# Substitutions at the interface of a minibinder with Salmolysin

The target was Salmolysin, a protein from Selenomonadales, and the sequence used may represent a single domain. Its site was mostly helical, combining hydrophobic patches with polar and charged side chains, many of them acidic.

Target sequence: MFLEKSLGYTICTIARKIHQNLTHKFSPYNITPEQWIVLNQIHINKNISQKKLADIIQKDPNNVKVLVDKLEQKDLIKRASNPNDKRAFFLSTTNKGIELINTLNKVDISVISDVEKSLTKEENIMLLELLSKIEKNFSSSSK

Starting minibinder, 81 residues: MRRFSESDVRYLRVRGELVARSRGPSAEVGKEFLEAFDKASPEERVEVARRYAEALEPYRVGALYNPAGALLRVAKELLAQ

Structure prediction before any mutation:
């Protein structure tokens, strides 16, 4: 019986499958989707603190530290001292990090194409509008 | 004068809403886009989209996890038509 396959269950299942697709496509580049998210935010936010980064991506600061450490080990980001807080660092992308971002943008877009290709344009727009309505409810209730 | 179809208007608007509700610095650009886009006449919307595509370029990193990147992608596709 499909009574246990709620809308919420279906959304979670699809999100997991999309994440697996991205993980597969990123594996040749030795970067995880979680690392990709962090790398993106460091690049966009220029000289961001680790605390601000954790807030933006809504992850535990310890998890963010692990991801930042791995990106630094790969020479994709760099640290600079925060003149206002000796124990803090600003984060920025390296040239190697920027080159990887340029390559992986195409991969990211191909995952979007995989998600959308079975839908007509109108179906895609309507689905996005409906998901946006659902998301608004959680955004105002996210505590 | 070129106009977006009703589908294109809906698409750009829902993408703008996702940017405006995001937690990053692009959220303010999303809010400004929605305000300008909603106030614009049908004839003005193409230029609003062009102006905000330029404003979103600093946020052009991916699209799957980045609402600003997704809006930029759609805006560029629609403007190229």
């Amino acid at each position: 019986m499909f009574l246990e396959k709620s809308l919420g269950y279906t959304i979670c299942t699809i999100a997991r499958k999309i994440h697996q697709n991205l993980t597969h496509k990123f594996s040749p580049y030795n970067i995880t989707p979680e690392q990709w998210i962090v790398l993106n935010q460091i690049h966009i936010n220029k000289n961001i603190s680790q605390k601000k980064l954790a807030d933006i991506i809504q992850k535990d600061p310890n998890n963010v530290k692990v991801l930042v450490d791995k990106l630094e080990q790969k020479d994709l980001i760099k640290r600079a001292s925060n003149p206002n807080d000796k124990r803090a660092f600003f984060l920025s992308t390296t040239n190697k990090g920027i080159e990887l971002i340029n390559t992986l943008n195409k991969v990211d877009i191909s995952v979007i194409s995989d998600v959308e290709k079975s839908l007509t344009k109108e179906e895609n727009i309507m689905l996005l509008e409906l998901l946006s309505k659902i998301e608004k409810n959680f955004s105002s209730s996210s505590k | 004068m070129r106009r977006f179809s009703e589908s294109d208007v809906r698409y750009l608007r829902v993408r703008g809403e996702l940017v405006a509700r995001s937690r990053g610095p692009s959220a303010e650009v999303g809010k400004e886009f929605l305000e300008a886009f909603d106030k614009a006449s049908p004839e003005e919307r193409v230029e609003v989209a062009r102006r905000y595509a330029e404003a979103l370029e600093p946020y052009r990193v991916g699209a799957l996890y980045n609402p600003a990147g997704a809006l930029l992608r759609v805006a560029k596709e629609l403007l190229a038509q």

All structures, and all verdicts on how a substitution affected binding, came from computation rather than measurement.

In the starting model, binder helix 1 lay along the target surface from E116 to K136. A binder loop carrying Y59 to Y65, here called the central loop, reached target residues around L22, N40 and D108. Binder R23 and P25 met target loop residues Q58 and N45, respectively, while binder R73 contributed from helix 4. Each design was made from, and compared with, the best one so far, termed the working design. Substitutions always refer to the binder.

## Helix 1 and the surrounding charged contacts

Design 1, R23K, scored level with the starting design. In the loop after helix 1, the arginine had formed a salt bridge with target D55 and a hydrogen bond to its backbone. Lysine lost both but still rested against target I56 and Q58, suggesting that these polar contacts added little. The substitution was not kept.

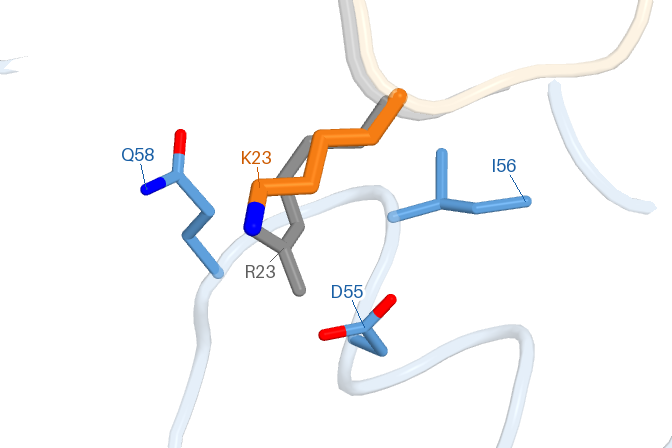
R23K is shown near target D55, I56 and Q58, with the old side chain in gray, the new one in orange and target residues in blue. Each close-up shows one of several predicted models, with close polar atoms joined by dashes; only those that persist from model to model count as bonds in the text.

Design 2 combined L18A/R21K/R73K, and the predicted effect was negative. In helix 1, alanine gave up the leucine's light contact with target L128, S132 and E135. Binder K21 kept a hydrogen bond to target S132 but lost the salt bridge to E135 and the contact with K136. In helix 4, K73 still paired with target E116 and leaned on I112 instead of I109. No single substitution could be blamed, and all were dropped.

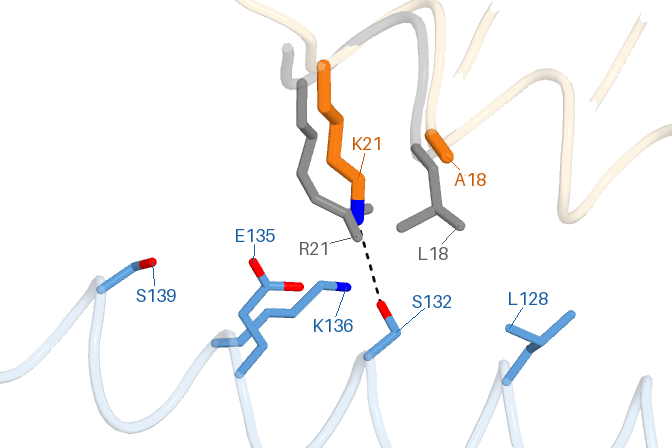
R21K and L18A are shown with target L128, S132, E135, K136 and S139.

In design 3, E17Y left predicted binding essentially unchanged and was not retained. This helix 1 glutamate had only grazed target S132, whereas tyrosine lay against S132 and K136. Meanwhile, binder R21 moved its hydrogen bond from target S132 to S139, and binder R15 lost contact with target L128. The added ring contact may have been offset by these rearrangements.

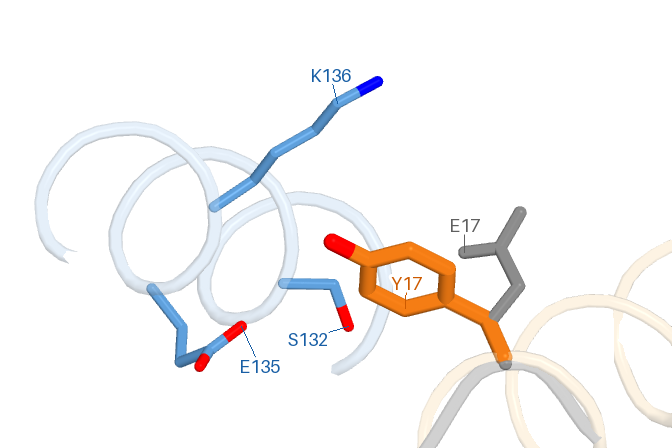
E17Y is shown beside target S132, E135 and K136.

Design 4, R21T, was predicted to be neutral. Threonine gave up the arginine's bonds to target S132 and E135 and scarcely reached K136. It also removed a positive charge from beside that target lysine, so relief of repulsion may have balanced the lost attraction. R21 stayed in the working design.

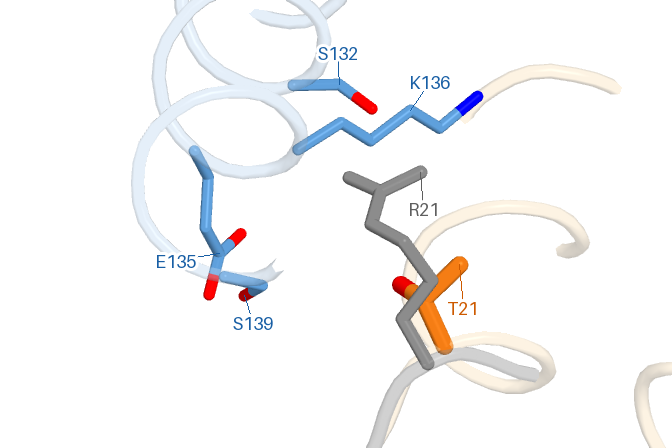
R21T is shown with target S132, E135, K136 and S139.

S7A, in design 5, made no appreciable predicted difference and was set aside. The serine, early in helix 1, had brushed target E122 and I125, and alanine brushed only I125. The salt bridge between binder R73 and target E116 also disappeared, which suggested that it was dispensable.

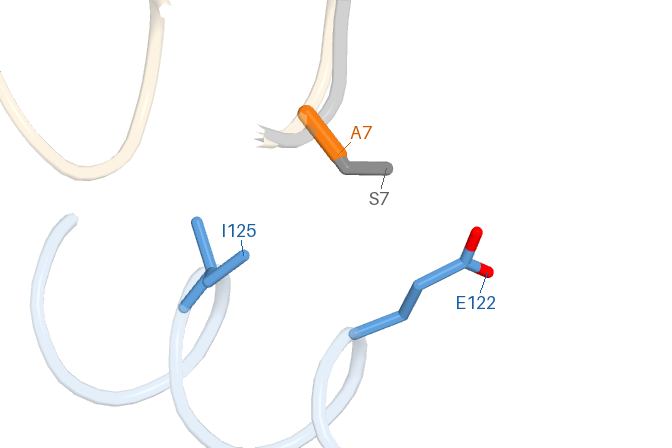
S7A is shown next to target E122 and I125.

## The central loop and helices 1 and 4

Design 6 carried V61A and scored about the same as the working design, which was left unchanged. The loop valine had nestled among target N40, H43, I44 and I101. Alanine touched only N40 but added a backbone hydrogen bond to it, possibly compensating for the smaller nonpolar surface.

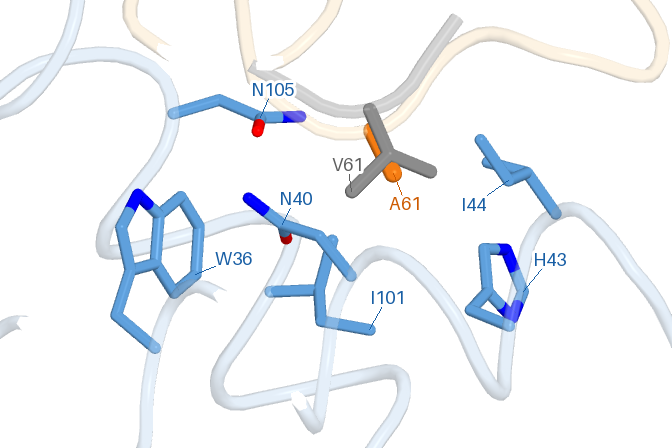
V61A is shown among target W36, N40, H43, I44, I101 and N105.

Design 7, Y11V/N66M/R73I, gave a predicted loss and was rejected. Valine preserved the helix 1 contacts with target I125 and L128, but the binder shifted on the target. Loop residue 66 moved from the edge of target I44 to the edge of E116 and L128, and I73 met target E135 instead of I109 and E116. Salt bridges from binder D8 to target K121 and from binder R15 to target E116 were lost. The shift may have been responsible, although its cause was not isolated.

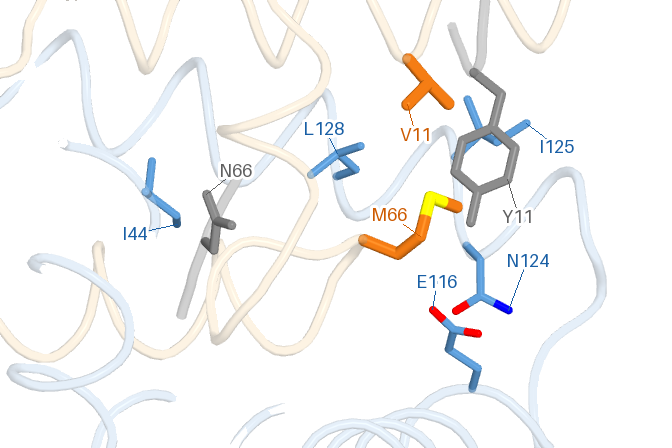
Y11V and N66M are shown with target I44, E116, N124, I125 and L128.

R21K/A63S/R73P, design 8, was predicted to weaken binding and was not kept. Binder K21 again retained only the hydrogen bond to target S132. In the loop, S63 added a side-chain hydrogen bond to the existing backbone bond with target D108, while P73 made no lasting target contact. Proline lacks the backbone NH that a helix normally uses, so disturbance of helix 4 was one plausible contributor.

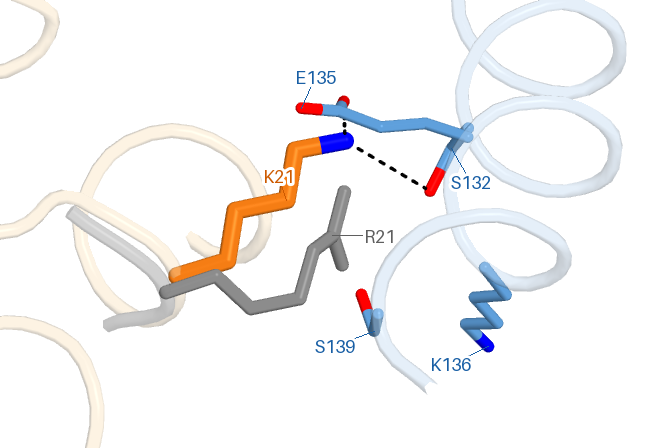
R21K is shown near target S132, E135, K136 and S139.

Design 9, R10A, scored below the working design. The helix 1 arginine had formed salt bridges with target E122 and E129 while lying against I125, and alanine kept only the I125 contact. New contacts from binder Y11 to target K121 and N124 evidently did not compensate. This single substitution suggested that the acidic patch favored a long, positively charged partner, and R10 was retained.

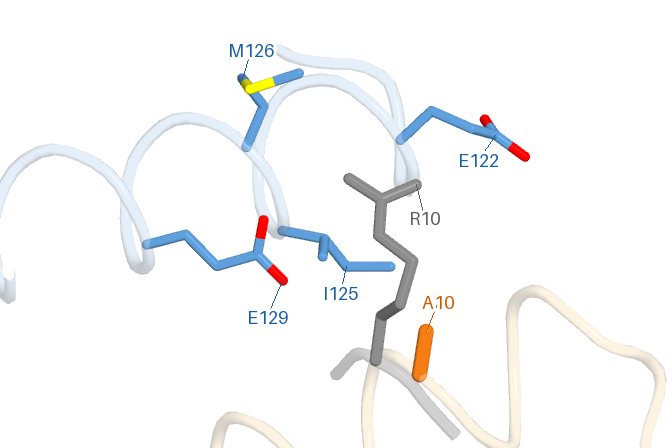
R10A is shown with target E122, I125, M126 and E129.

Design 10 introduced A63P, for a predicted gain. The alanine's backbone had hydrogen bonded to target D108, whereas proline settled against target I109 and I112. Neighbouring binder L64 lost its contact with target I18. The nonpolar ring probably suited the isoleucines, and may also have stiffened the loop in a useful shape, enough to outweigh the lost hydrogen bond. A63P entered the working design.

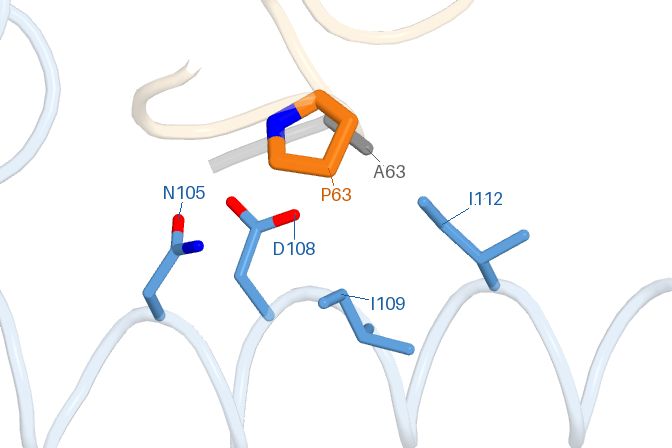
A63P is shown beside target N105, D108, I109 and I112.

In design 11, Y11V was predicted to strengthen binding and was carried forward with A63P. Tyrosine had contacted target I125 and L128, and valine contacted only I125, so the contacts did not explain the improvement. The same substitution had been part of design 7, on a slightly different background, illustrating that an unfavorable combination can contain a useful change.

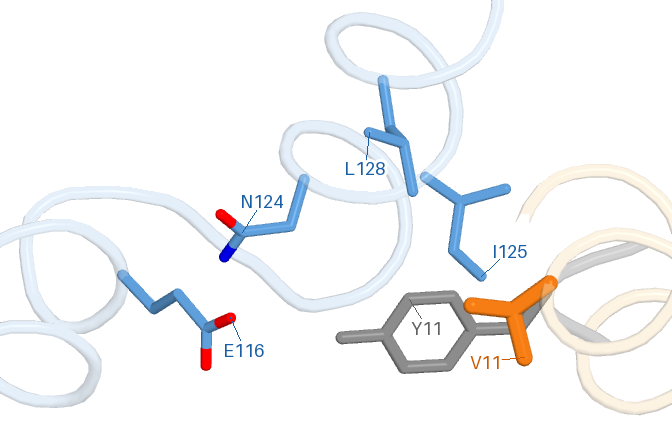
Y11V is shown with target E116, N124, I125 and L128.

## The later turns of helix 1 and the central loop

Design 12 combined R15Q/L18F/V61T and scored above the working design. Glutamine gave up the salt bridge to target E116 and only skimmed L128. Binder L18 had by now settled against target L128 and S132, and the larger phenylalanine extended across L131, S132 and E135. Nearby, binder E17 gained a hydrogen bond to target S132.

In the loop, V61 had been touching target N40 and I101. Threonine, similar in shape but bearing a hydroxyl, hydrogen bonded to target N40 through both backbone and side chain and lay against I101 and N105. Either the broader ring or the polar match could have contributed. All three substitutions joined the working design.

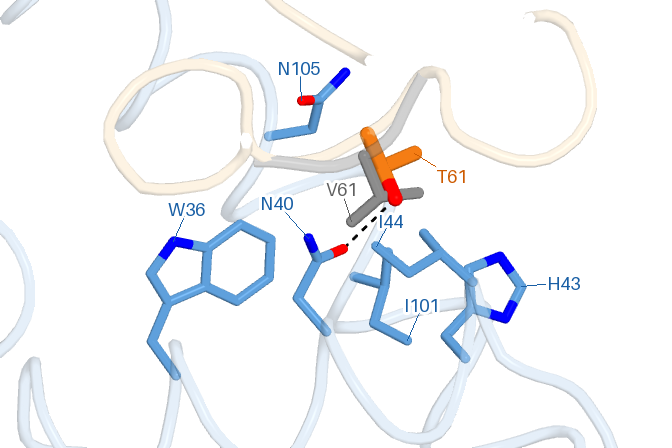
V61T is shown among target W36, N40, H43, I44, I101 and N105.

V14T/R21V/Y65F, design 13, was expected to hurt and was discarded. Binder T14 kept the contacts with target L128 and E129, and F65 kept those with target L22, W36 and I37. V21 lost the arginine's bonds to target S132 and E135, but R21T had earlier lost them without penalty. The contacts therefore offered no clear explanation. A polar group beside target L128 and removal of the tyrosine hydroxyl both remained possible costs.

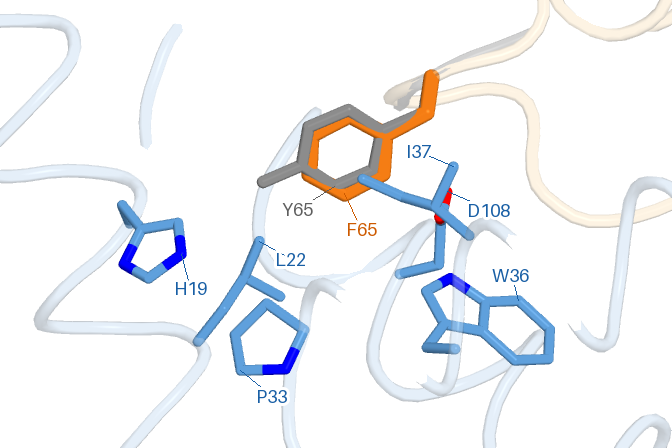
Y65F is shown with target H19, L22, P33, W36, I37 and D108.

Design 14, F18S, produced a large predicted loss. Serine made no persistent contact where the ring had covered target L131, S132 and E135. The effect spread, as binder V11, E17 and Y59 lost their respective contacts with target I125, S132 and I44. A bulky hydrophobic residue here appeared to seat helix 1, a reading consistent with the combinations containing L18A and L18F. F18 was kept.

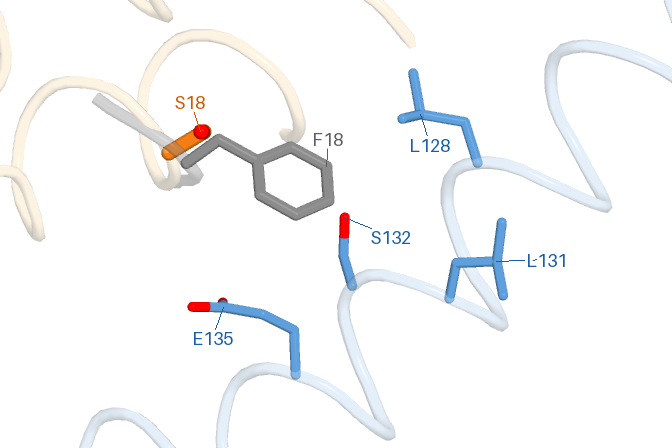
F18S is shown beside target L128, L131, S132 and E135.

## The central loop and its flanks

For design 15, P58K/T61V/A75L, the predicted effect was negative. Restoring valine exchanged the hydrogen bonds to target N40 and the contacts with I101 and N105 for packing against N40, H43 and I44. Binder residue 58 remained at the fringe of target I44, and residue 75 in helix 4 had no stable target contact in either form. The result fitted a preference for threonine at 61, but the other substitutions could have altered the binder's own structure. None was adopted.

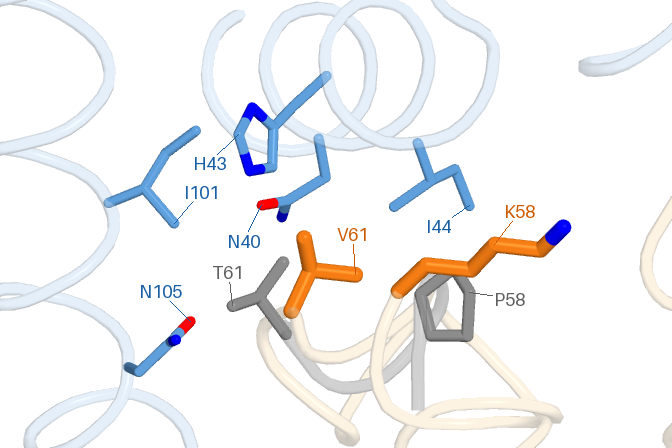
T61V and P58K are shown with target N40, H43, I44, I101 and N105.

Design 16, R23Y/P25V/Y65L, scored below the working design and was dropped. Y23 retained target Q58 but lost D55 and I56, and V25 in helix 2 no longer held against target N45. L65 reached only target I37, where tyrosine had also covered L22 and W36. Binder T61 lost its backbone hydrogen bond to target N40 as well. Contact shrank at every substituted position, so the cost may have been shared.

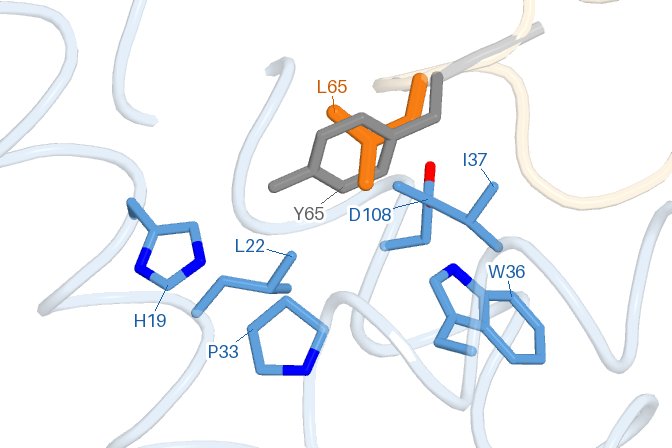
Y65L is shown near target H19, L22, P33, W36, I37 and D108.

P58L, in design 17, was predicted to weaken binding greatly. Proline had only grazed target I44, and leucine only grazed target Q41, so direct contacts did not account for the effect. Elsewhere, binder Y65 gained contacts with target H19 and P33, while binder R23 lost its salt bridge to target D55 and its contact with I56, and binder P25 left target N45. Proline probably held the loop in a shape that positioned the rest of the interface, and it was retained.

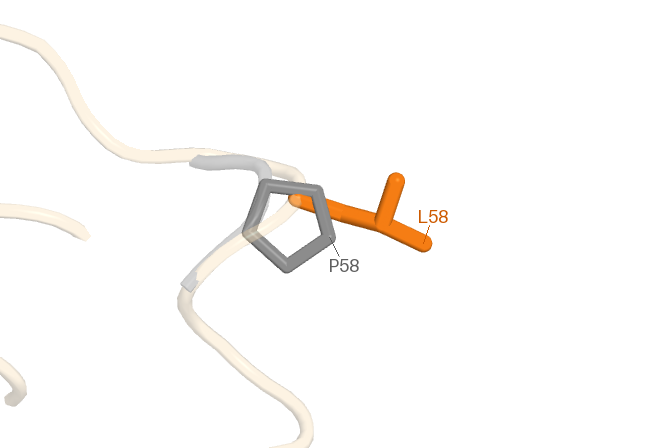
P58L is shown with the old binder laid onto the new pose, with no target residue close enough to be drawn.

Design 18, R10E/Y59V/T61W, scored far below the working design and was rejected. The binder could not be placed reliably on the target, so only the former contacts could guide interpretation. Glutamate would bring negative charge to target E122 and E129, valine would offer less surface than tyrosine to target I44, and tryptophan might not fit where threonine had bonded to target N40.

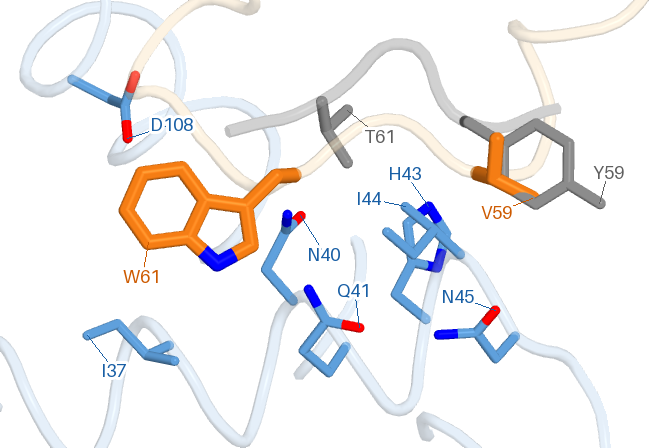
T61W and Y59V are shown with the variant laid onto the earlier design's pose, near target I37, N40, Q41, H43 and I44.

Design 19, P58R/P63R/Y65T, was expected to hurt severely and was not adopted. R63 lost the proline's packing with target I109 and I112 and scarcely reached D108. T65 kept only a faint contact with target I37, and R58 brushed target Q41 instead of I44. The binder shifted, separating its V11 from target I125 and breaking the salt bridge from its R23 to target D55. Removing both prolines and the aromatic ring probably cost loop rigidity and hydrophobic contact together.

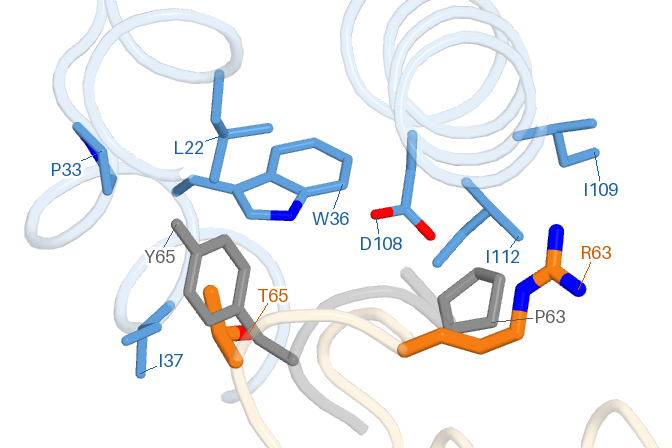
Y65T and P63R are shown with target L22, P33, W36, I37, D108, I109 and I112.

## The interface as a whole

The best design overall was design 12, which carried Y11V/R15Q/L18F/V61T/A63P. It scored far above the starting design, and its interface was predicted with confidence.

Final sequence: MRRFSESDVRVLRVQGEFVARSRGPSAEVGKEFLEAFDKASPEERVEVARRYAEALEPYRTGPLYNPAGALLRVAKELLAQ

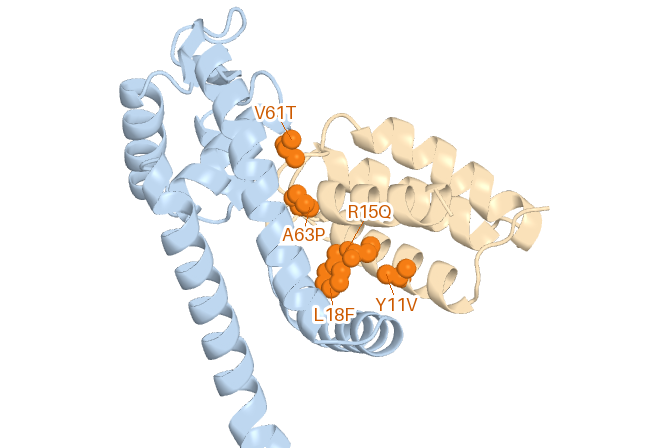
The whole final complex is shown with the target in pale blue, the binder in pale orange and side chains that differ from the start as orange spheres.

The predictions favored a binder that engaged this target through both helix 1 and the central loop. On the helix, the clearest preferences were a positive side chain at 10, facing target E122 and E129, and a large hydrophobic one at 18, spanning target L131 to E135. Valine was preferred to tyrosine at 11, beside target I125.

In the loop, the predictions favored proline at 63, against target I109 and I112, and proline at 58, apparently for shape. A small hydrogen-bonding residue at 61, facing target N40, and tyrosine at 65, over target L22, W36 and I37, were supported only by combined substitutions. Binder L64 lay against target L22, V111 and I112 but was never varied. Binder positions 7, 17, 21 and 23 each tolerated a single substitution, and several salt bridges appeared dispensable.

The predictions argued against removing the positive charge at 10, placing a small polar residue at 18 or replacing the loop prolines. Less directly, they disfavored a bulky residue at 61, a smaller one at 65 and replacement of R73.